Minibinder swaps against rice germin-like protein 8-14

The binder covered a largely hydrophobic stretch of β-strands, along with the loops at its edges, on the cupin type-1 domain of germin-like protein 8-14 from Oryza sativa subsp. japonica.

Target sequence: HGLAAAGNTSNLIKAAVTPAFVGQFPGVNGLGISAARLDIAVGGVVPLHTHPAASELLFVTQGTVAAGFITSSSNTVYTRTLYAGDIMVFPQGLLHYQYNAGQSAAVALVAFSGPNPGLQITDYALFANNLPSAIVEKVTFLDDAQVK

Starting binder, 66 residues: SEEELAEELFKEMEPPAKKIREIFQRALERAKENGDAEIEFTEEDLKELREILASREFQEAMKKLS

This is the structural model for those sequences.
Amino acid sequence: HGLAAAGNTSNLIKAAVTPAFVGQFPGVNGLGISAARLDIAVGGVVPLHTHPAASELLFVTQGTVAAGFITSSSNTVYTRTLYAGDIMVFPQGLLHYQYNAGQSAAVALVAFSGPNPGLQITDYALFANNLPSAIVEKVTFLDDAQVK
Amino acid sequence: SEEELAEELFKEMEPPAKKIREIFQRALERAKENGDAEIEFTEEDLKELREILASREFQEAMKKLS
């Protein structure tokens, strides 16, 4: 179950999400959670996104990950720089991100509070579909490149 | 200050965060011992993780962070 970068080696994100649990255990489907491995190459980013149906836990096993989320209650940004052994949480539905802040590959384990967290990536929703640019400009503060 | 508020909020996560870290750490250690490139959670790991994620303590902490 991938963030947009599953198996993607393009210049856009340089990150991959791989299931961390092989389905050899019959009880897994009834547990109501899901888990994955996150790999972020140097210069890689998991862009701003949300999981509408689950909260996310992230545990860094290798490298350095910068991560944050933005609250809905007060538009407050919470950020952390995470090293091996550190964890971060991302409450359900909130915009959040992770990127490699180090000079070597970063690896993290991820768990979601639901079996199917869903995914909406902000830039894909605004620019990588057939939503006309005139509508994007009308419903955001964006114009040609003037966002401050 | 905003830094003090953030620290206070994450402090409430410490008990569930400790248990979560132990589960993840065990899975990582098993993968290293077996020479596996893949990290696997056991059924017991996932049940413990599910309990934490469903707990009132975790859900209240998520509400406070939202």
């Amino acid at each position: 179950h991938g963030l947009a970068a599953a198996g993607n080696t393009s210049n856009l994100i340089k990150a991959a999400v791989t299931p961390a649990f092989v389905g050899q255990f019959p009880g897994v489907n009834g547990l109501g959670i899901s888990a994955a491995r996150l790999d972020i190459a140097v210069g890689g980013v998991v862009p701003l996104h949300t999981h509408p149906a689950a909260s996310e836990l992230l545990f860094v096993t290798q490298g350095t990950v910068a991560a944050g989320f933005i609250t809905s209650s007060s538009n407050t940004v919470y950020t952390r720089t995470l090293y091996a052994g550190d964890i971060m949480v991302f409450p359900q539905g909130l915009l959040h991100y992770q990127y490699n802040a180090g000079q070597s590959a970063a690896v993290a384990l991820v768990a979601f509070s639901g079996p199917n967290p869903g995914l909406q990536i902000t830039d894909y929703a605004l620019f990588a579909n057939n939503l006309p640019s005139a509508i994007v400009e009308k419903v955001t503060f964006l114009d040609d490149a003037q966002v401050k | 200050s905003e830094e003090e508020l953030a620290e206070e909020l994450f402090k409430e996560m410490e008990p569930p965060a400790k248990k979560i870290r132990e589960i993840f750490q065990r899975a990582l250690e098993r993968a290293k011992e077996n020479g596996d490139a893949e990290i696997e959670f056991t059924e017991e790991d996932l049940k413990e993780l599910r309990e934490i994620l469903a707990s009132r303590e975790f859900q209240e902490a998520m509400k406070k962070l939202s």

The binder's first helix lay across target Y78, I87, L57 and F59, and the following loop passed target V22, A35 and L109. The second helix met target L31 and I33, and the third reached target V89 and P91. All structures were computed rather than measured, and every verdict on binding is a prediction drawn from a modelled interface. Each mutant was built on and compared with the template, meaning the best design up to that point. Residues belong to the binder unless marked as the target's.

1. L49→Y with R50→P ranked far worse, and the starting design remained the template. L49 had grazed target I33, L57 and A111, while R50 had lain against target L31 and I33 and hydrogen-bonded to the L31 backbone. The mutant could not be placed reliably. Proline cannot donate that bond and tends to break helices, making it a likely cause, though the bulky tyrosine may have contributed.

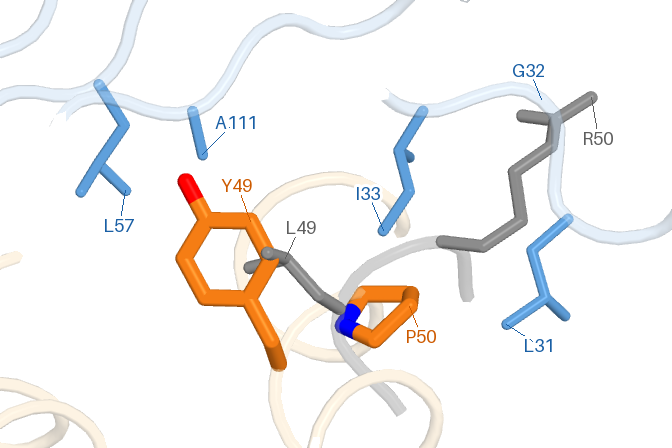
R50→P and L49→Y near target L31, G32, I33, L57 and A111, with old side chains in gray, new ones in orange and target residues in blue. Each close-up shows one of several predicted models, with close polar atoms joined by dashes; a bond that most other predictions lack is treated as absent in the text.

2. L53→M outperformed the template in silico and was carried forward. In the second helix, leucine had touched target I33, L57 and S113. Methionine kept all three and added target F112. Its longer, unbranched side chain probably reached further into this mostly nonpolar patch.

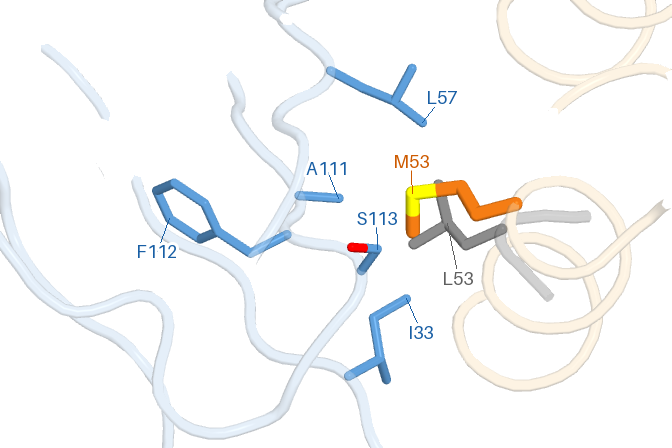
L53→M beside target I33, L57, A111, F112 and S113.

3. F24→Y with S66→Y was predicted to be strongly deleterious and was dropped. F24 had rested on target L57, F59 and L109, and the terminal S66 had hydrogen-bonded through its backbone to target S72 and S73. No dependable complex emerged. A hydroxyl among those hydrophobic residues could be costly, as could a large ring at the terminus, and the two effects were not separated.

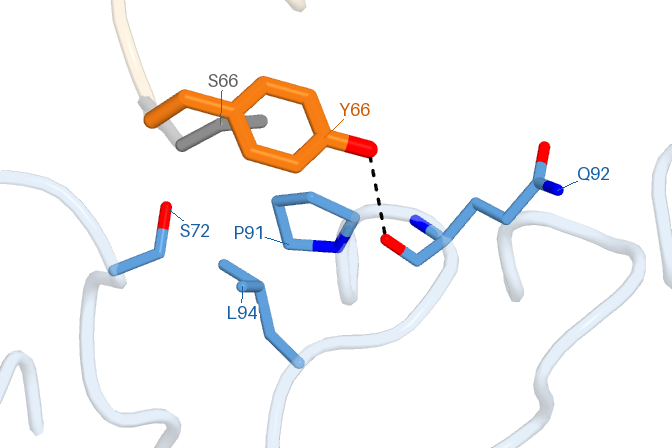
S66→Y beside target S72, P91, Q92 and L94.

4. With E40→L and F41→S, the modelled interaction got much weaker, so the template stood. In the loop, E40 had no persistent partner, whereas F41 sat against target A35 and L109. The mutant's position on the target was uncertain. Replacing the ring with a small polar group plausibly removed the loop's hydrophobic anchor, although neither swap was tested alone.

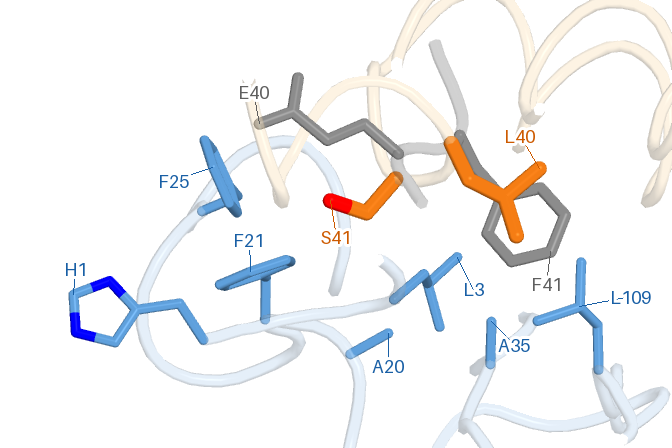
F41→S and E40→L near target A20, F21, F25, A35 and L109.

5. E38→Q with K47→T was predicted to be neutral and was not kept. Glutamine picked up target H1, where glutamate had made no lasting contact, and the shorter threonine only skimmed target L31, which lysine had leaned on. Either both contacts mattered little or the gain offset the loss.

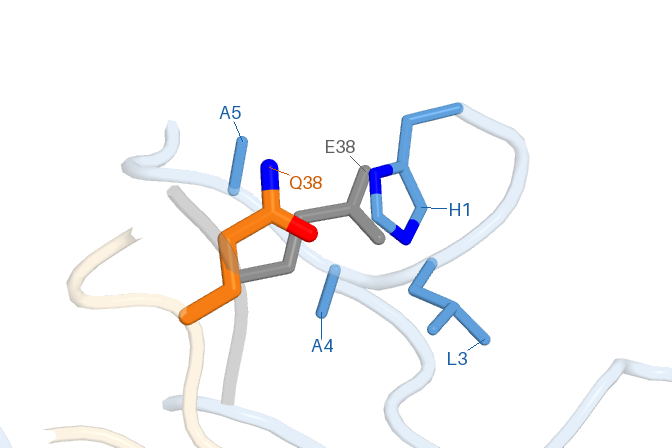
E38→Q near target H1, L3, A4 and A5.

6. E40→A with L49→N was far inferior by the score and was discarded. E40 had lacked a regular partner, and L49 had lightly touched target I33, L57 and A111. The model found no trustworthy placement for the mutant. Asparagine is polar and a poor helix former, so it may have unsettled the second helix beside that hydrophobic patch, but a cost from losing the glutamate could not be excluded.

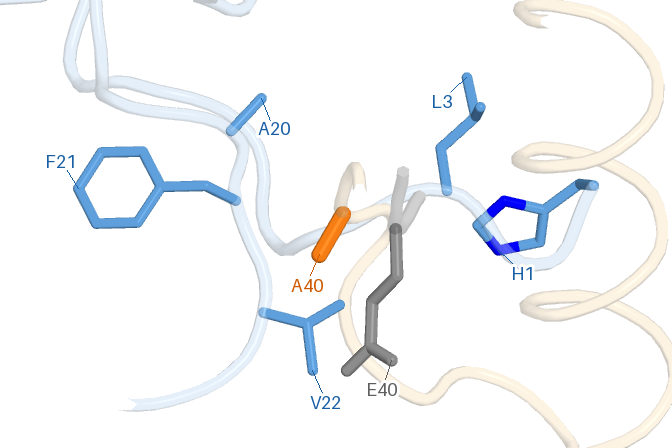
E40→A near target H1, L3, A20, F21 and V22.

7. A6→I ranked level with the template, which was retained. Alanine, early in the first helix, had touched target Y78, and isoleucine reached target T76 as well. Nearby, E2 gained contacts with target S74 and T76, and E7 a hydrogen bond to target Y78, but L65 left target F69. The larger side chain fitted, with no net gain.

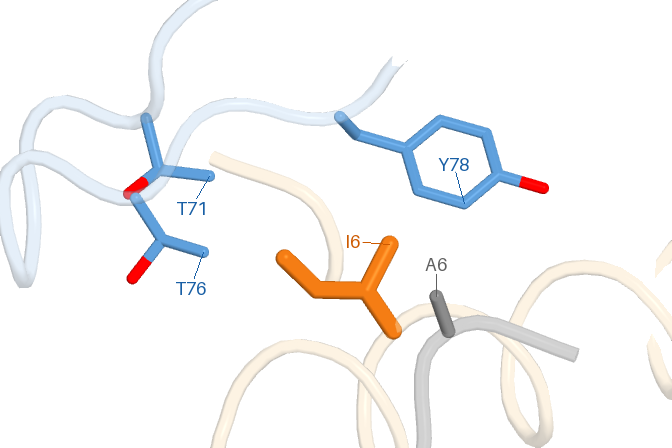
A6→I beside target T71, T76 and Y78.

8. The combination of R21→A, E38→H and E40→L underperformed in silico and was set aside. Alanine touched target F59 but could not make arginine's hydrogen bond to the backbone of target G85, and Q25 lost its own contact with that phenylalanine. In the loop, where neither glutamate had held a partner, histidine brushed target L3 and A4 and leucine met target L3 and V22. These additions apparently did not make up for the losses along the first helix.

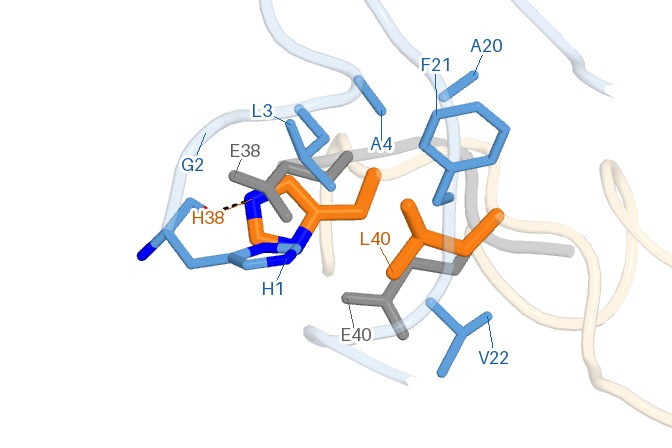
E40→L and E38→H near target H1, L3, A4, F21 and V22.

9. E38→R left the modelled interaction essentially unchanged and was not adopted. Glutamate had no stable contact, and arginine only grazed target L3 and A5. Even a reversal of charge seemed to matter little at this edge of the site.

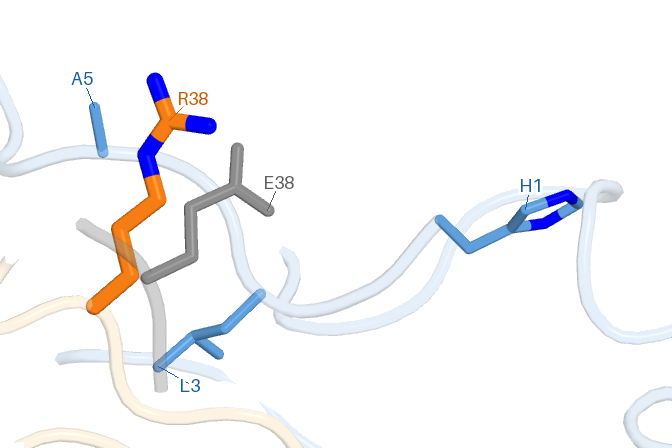
E38→R near target H1, L3 and A5.

10. A mutant carrying F24→V, Q25→V and E40→A ranked worse and went no further. F24 had spanned target L57, F59 and L109, Q25 had touched target F59, and E40 had no fixed partner. The new complex was too uncertain to interpret. Valine offers much less surface than phenylalanine, and adjacent β-branched residues suit a helix poorly, so either effect might have contributed.

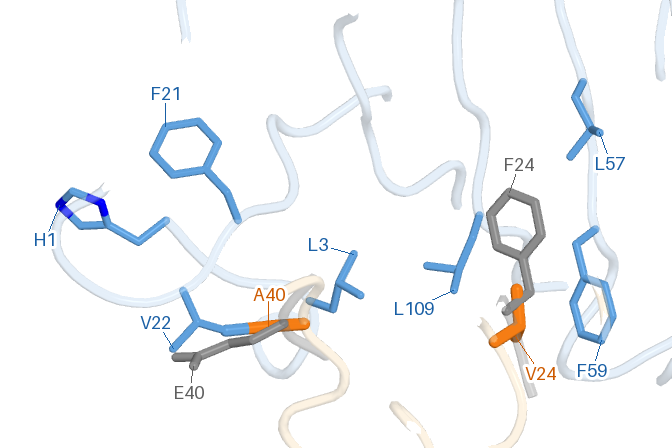
F24→V and E40→A near target F21, V22, L57, F59 and L109.

11. I20→A with E38→R was superior by the score and became the template. Isoleucine had pressed against target L57 and I87, which alanine hardly reached, and arginine only skimmed target L3, A4 and A5. Elsewhere, F24 gained target I87, F10 gained target Y78 and E40 gained target V22. Since E38→R alone had been neutral on the same template, the benefit pointed to I20→A, at least alongside arginine. The smaller side chain may have let the first helix settle more favorably on the strands.

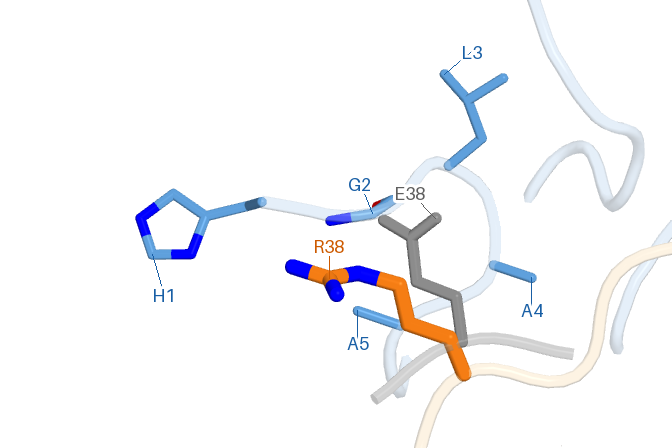
E38→R near target H1, G2, L3, A4 and A5.

12. Together, F10→M, M13→L and M62→V ranked about the same as the template and were not retained. Position 10 kept target Y78 and traded target R80 and V89 for F69. Leucine at 13 preserved the contact with target V89, while valine at 62 kept target P91 but lost target S55 and V89. All three positions stayed hydrophobic, which may explain why the reshuffling was tolerated.

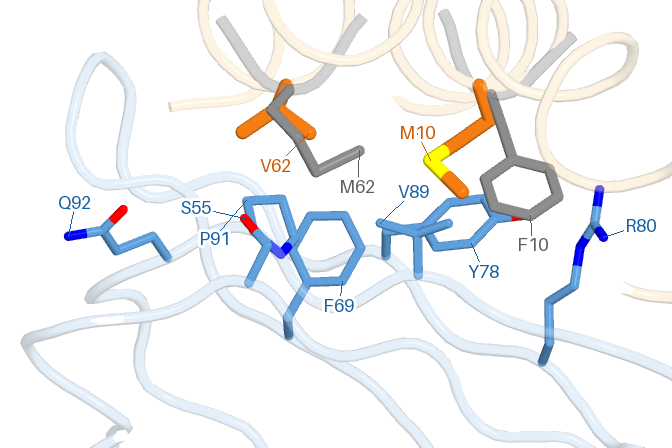
F10→M and M62→V among target S55, F69, Y78, R80, V89 and P91.

13. With A6→I, F10→M and R50→K, the modelled interaction got stronger, and all three were carried forward. Isoleucine extended position 6 from target Y78 to T71 and T76, and methionine exchanged target R80 for F69 while keeping Y78 and V89. Arginine had hydrogen-bonded to the backbone of target L31 and G32, whereas lysine bonded to that of target G32 and S113, still lying against target I33. A6→I and F10→M had each appeared in neutral mutants, so the gain might have come from lysine or from the combination.

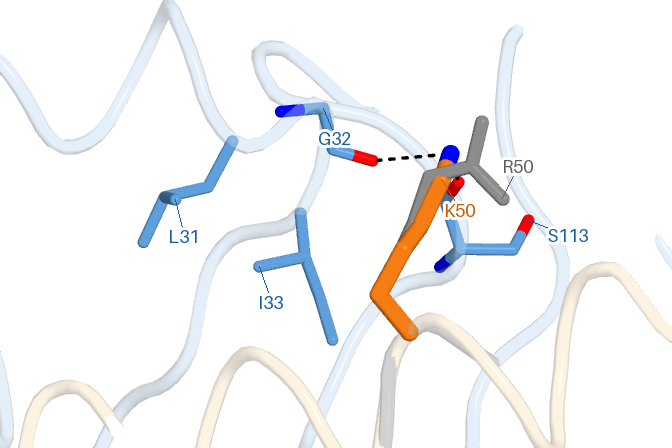
R50→K beside target L31, G32, I33 and S113.

14. M13→D with K50→M underperformed badly in silico and was dropped. Aspartate lost methionine's contact with target V89 and put a charge beside a nonpolar surface. Methionine at 50 touched target L31 and I33 but could not reproduce lysine's hydrogen bonds to the backbone of target G32 and S113. I6 also slipped off target T71 and T76. Either swap could have accounted for the decline.

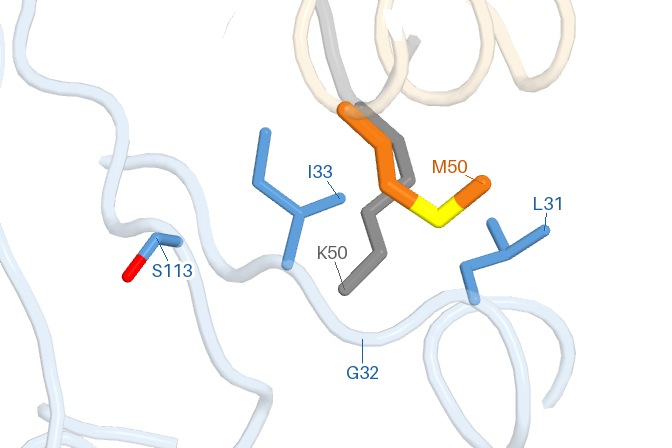
K50→M beside target L31, G32, I33 and S113.

15. E40→A with L65→E ranked far worse, leaving the template in place. Alanine kept target F21 and V22 but lost target A20. In the third helix, leucine had rested on target P91, whereas glutamate only brushed it and target F69, T71, S72 and L94. I6 again lost target T71 and T76. A carboxylate in these largely hydrophobic surroundings was the likelier problem, although every mutant containing E40→A had fared poorly.

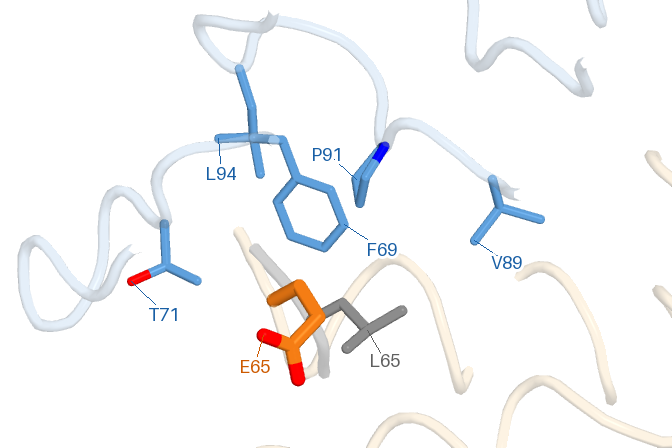
L65→E among target F69, T71, V89, P91 and L94.

16. L5→R with A37→K made no appreciable difference to the ranking and was not kept. Leucine had no consistent contact, and arginine just reached target S73. Binder position 37 hydrogen-bonded to target R37 through its backbone both before and after, which probably explained its indifference to the side chain.

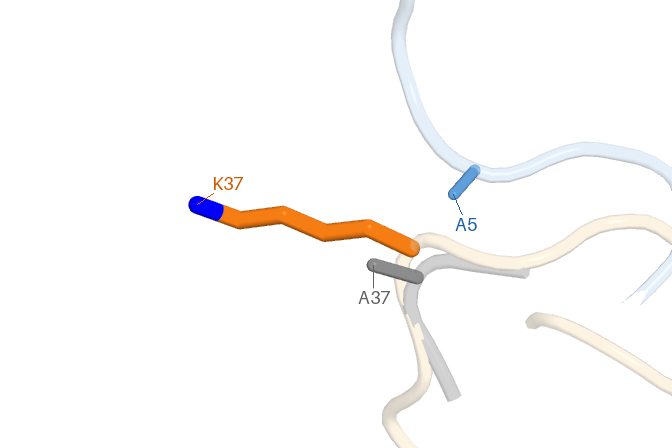
A37→K near target A5.

17. L5→R with A17→L was predicted to be beneficial and gave a new template. Arginine again only grazed target S73, but leucine sat firmly on target I87, which alanine had scarcely reached. The gain came even though R21 lost its hydrogen bond to target G85 and F58 left target S55. As L5→R had been part of a neutral mutant, better hydrophobic filling at 17 was the more probable cause, though it was not isolated.

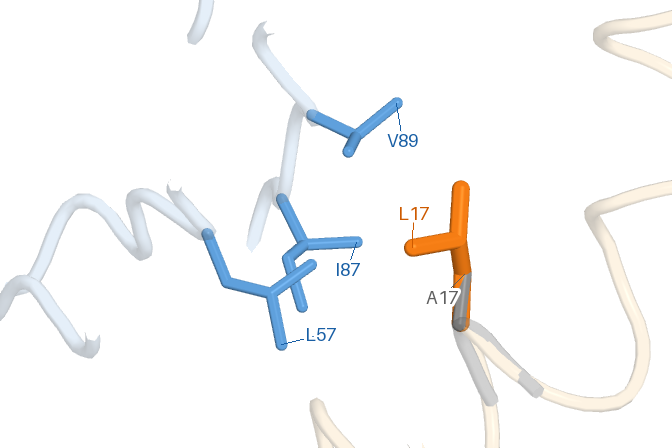
A17→L beside target L57, I87 and V89.

18. L17→P with L49→M was far inferior by the score and was discarded. Proline kept only a faint contact with target I87, while methionine met target I33 and A111 more fully than leucine had. Near the start of the first helix, E2, E3 and I6 lost target S74, T76 and T71, respectively. That pattern suggested a helix distorted by proline, without clearing methionine of a role.

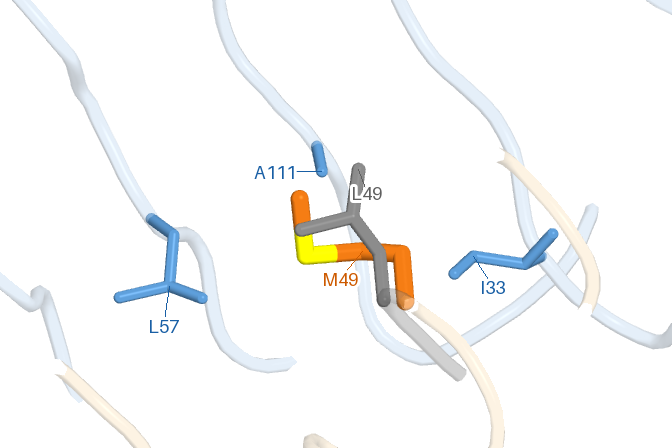
L49→M beside target I33, L57 and A111.

19. I39→V with E40→Q was predicted to be neutral, and the template was unchanged. Valine still touched target L109, glutamine touched target F21 and V22 as glutamate had, and R21 regained its bond to target G85. Neither the extra carbon at 39 nor the charge at 40 appeared essential.

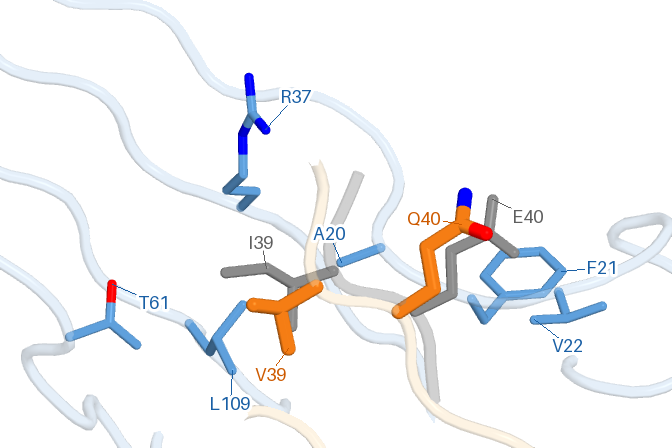
E40→Q and I39→V near target A20, F21, V22, R37, T61 and L109.

The best design overall was mutant 17, which ranked far better than the start and had a confidently predicted interface. It carried L5→R, A6→I, F10→M, A17→L, I20→A, E38→R, R50→K and L53→M.

Final binder: SEEERIEELMKEMEPPLKKAREIFQRALERAKENGDARIEFTEEDLKELKEIMASREFQEAMKKLS

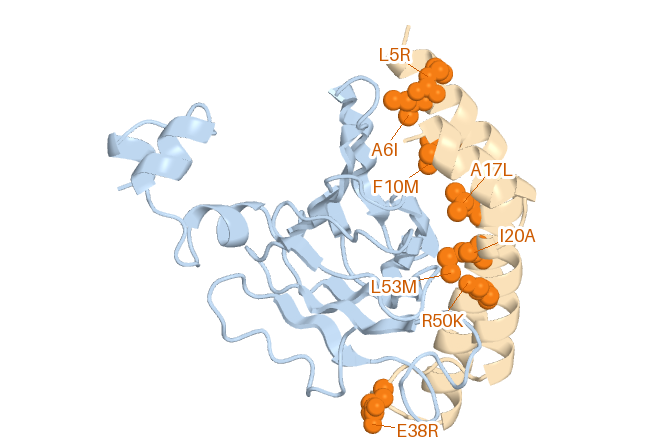
The whole final complex, with the target in pale blue, the binder in pale orange and side chains that differ from the start as orange spheres.

The predictions favored a continuous hydrophobic face, sized to fit the target's strands. Along the first helix, this meant I6 and M10 over target Y78, leucine at 17 on target I87, a small residue at 20, and phenylalanine at 24 across target L57, F59, I87, L109 and A111. F41 held the loop against target A20, A35 and L109. Methionine outranked leucine at 53, beside target I33, L57 and F112, and F58, M62 and L65 supplied nonpolar cover from target L57 to V89 and P91.

Polar contacts in the final model included backbone hydrogen bonds from positions 37, 41 and 66 and a salt bridge from E7 to target R80. At 50, the predictions favored a long, basic side chain able to donate hydrogen bonds to the target backbone around G32. Positions 5, 37 and 38 tolerated new positive charges.

The changes to avoid, all inferred from mutants with several swaps, were proline within the helices, acidic residues at 13 or 65, and loss of the hydrogen-bond donor at 50. Replacing F24, F41 or L49, or putting alanine at 21 or 40, also appeared only in mutants with weaker predicted binding.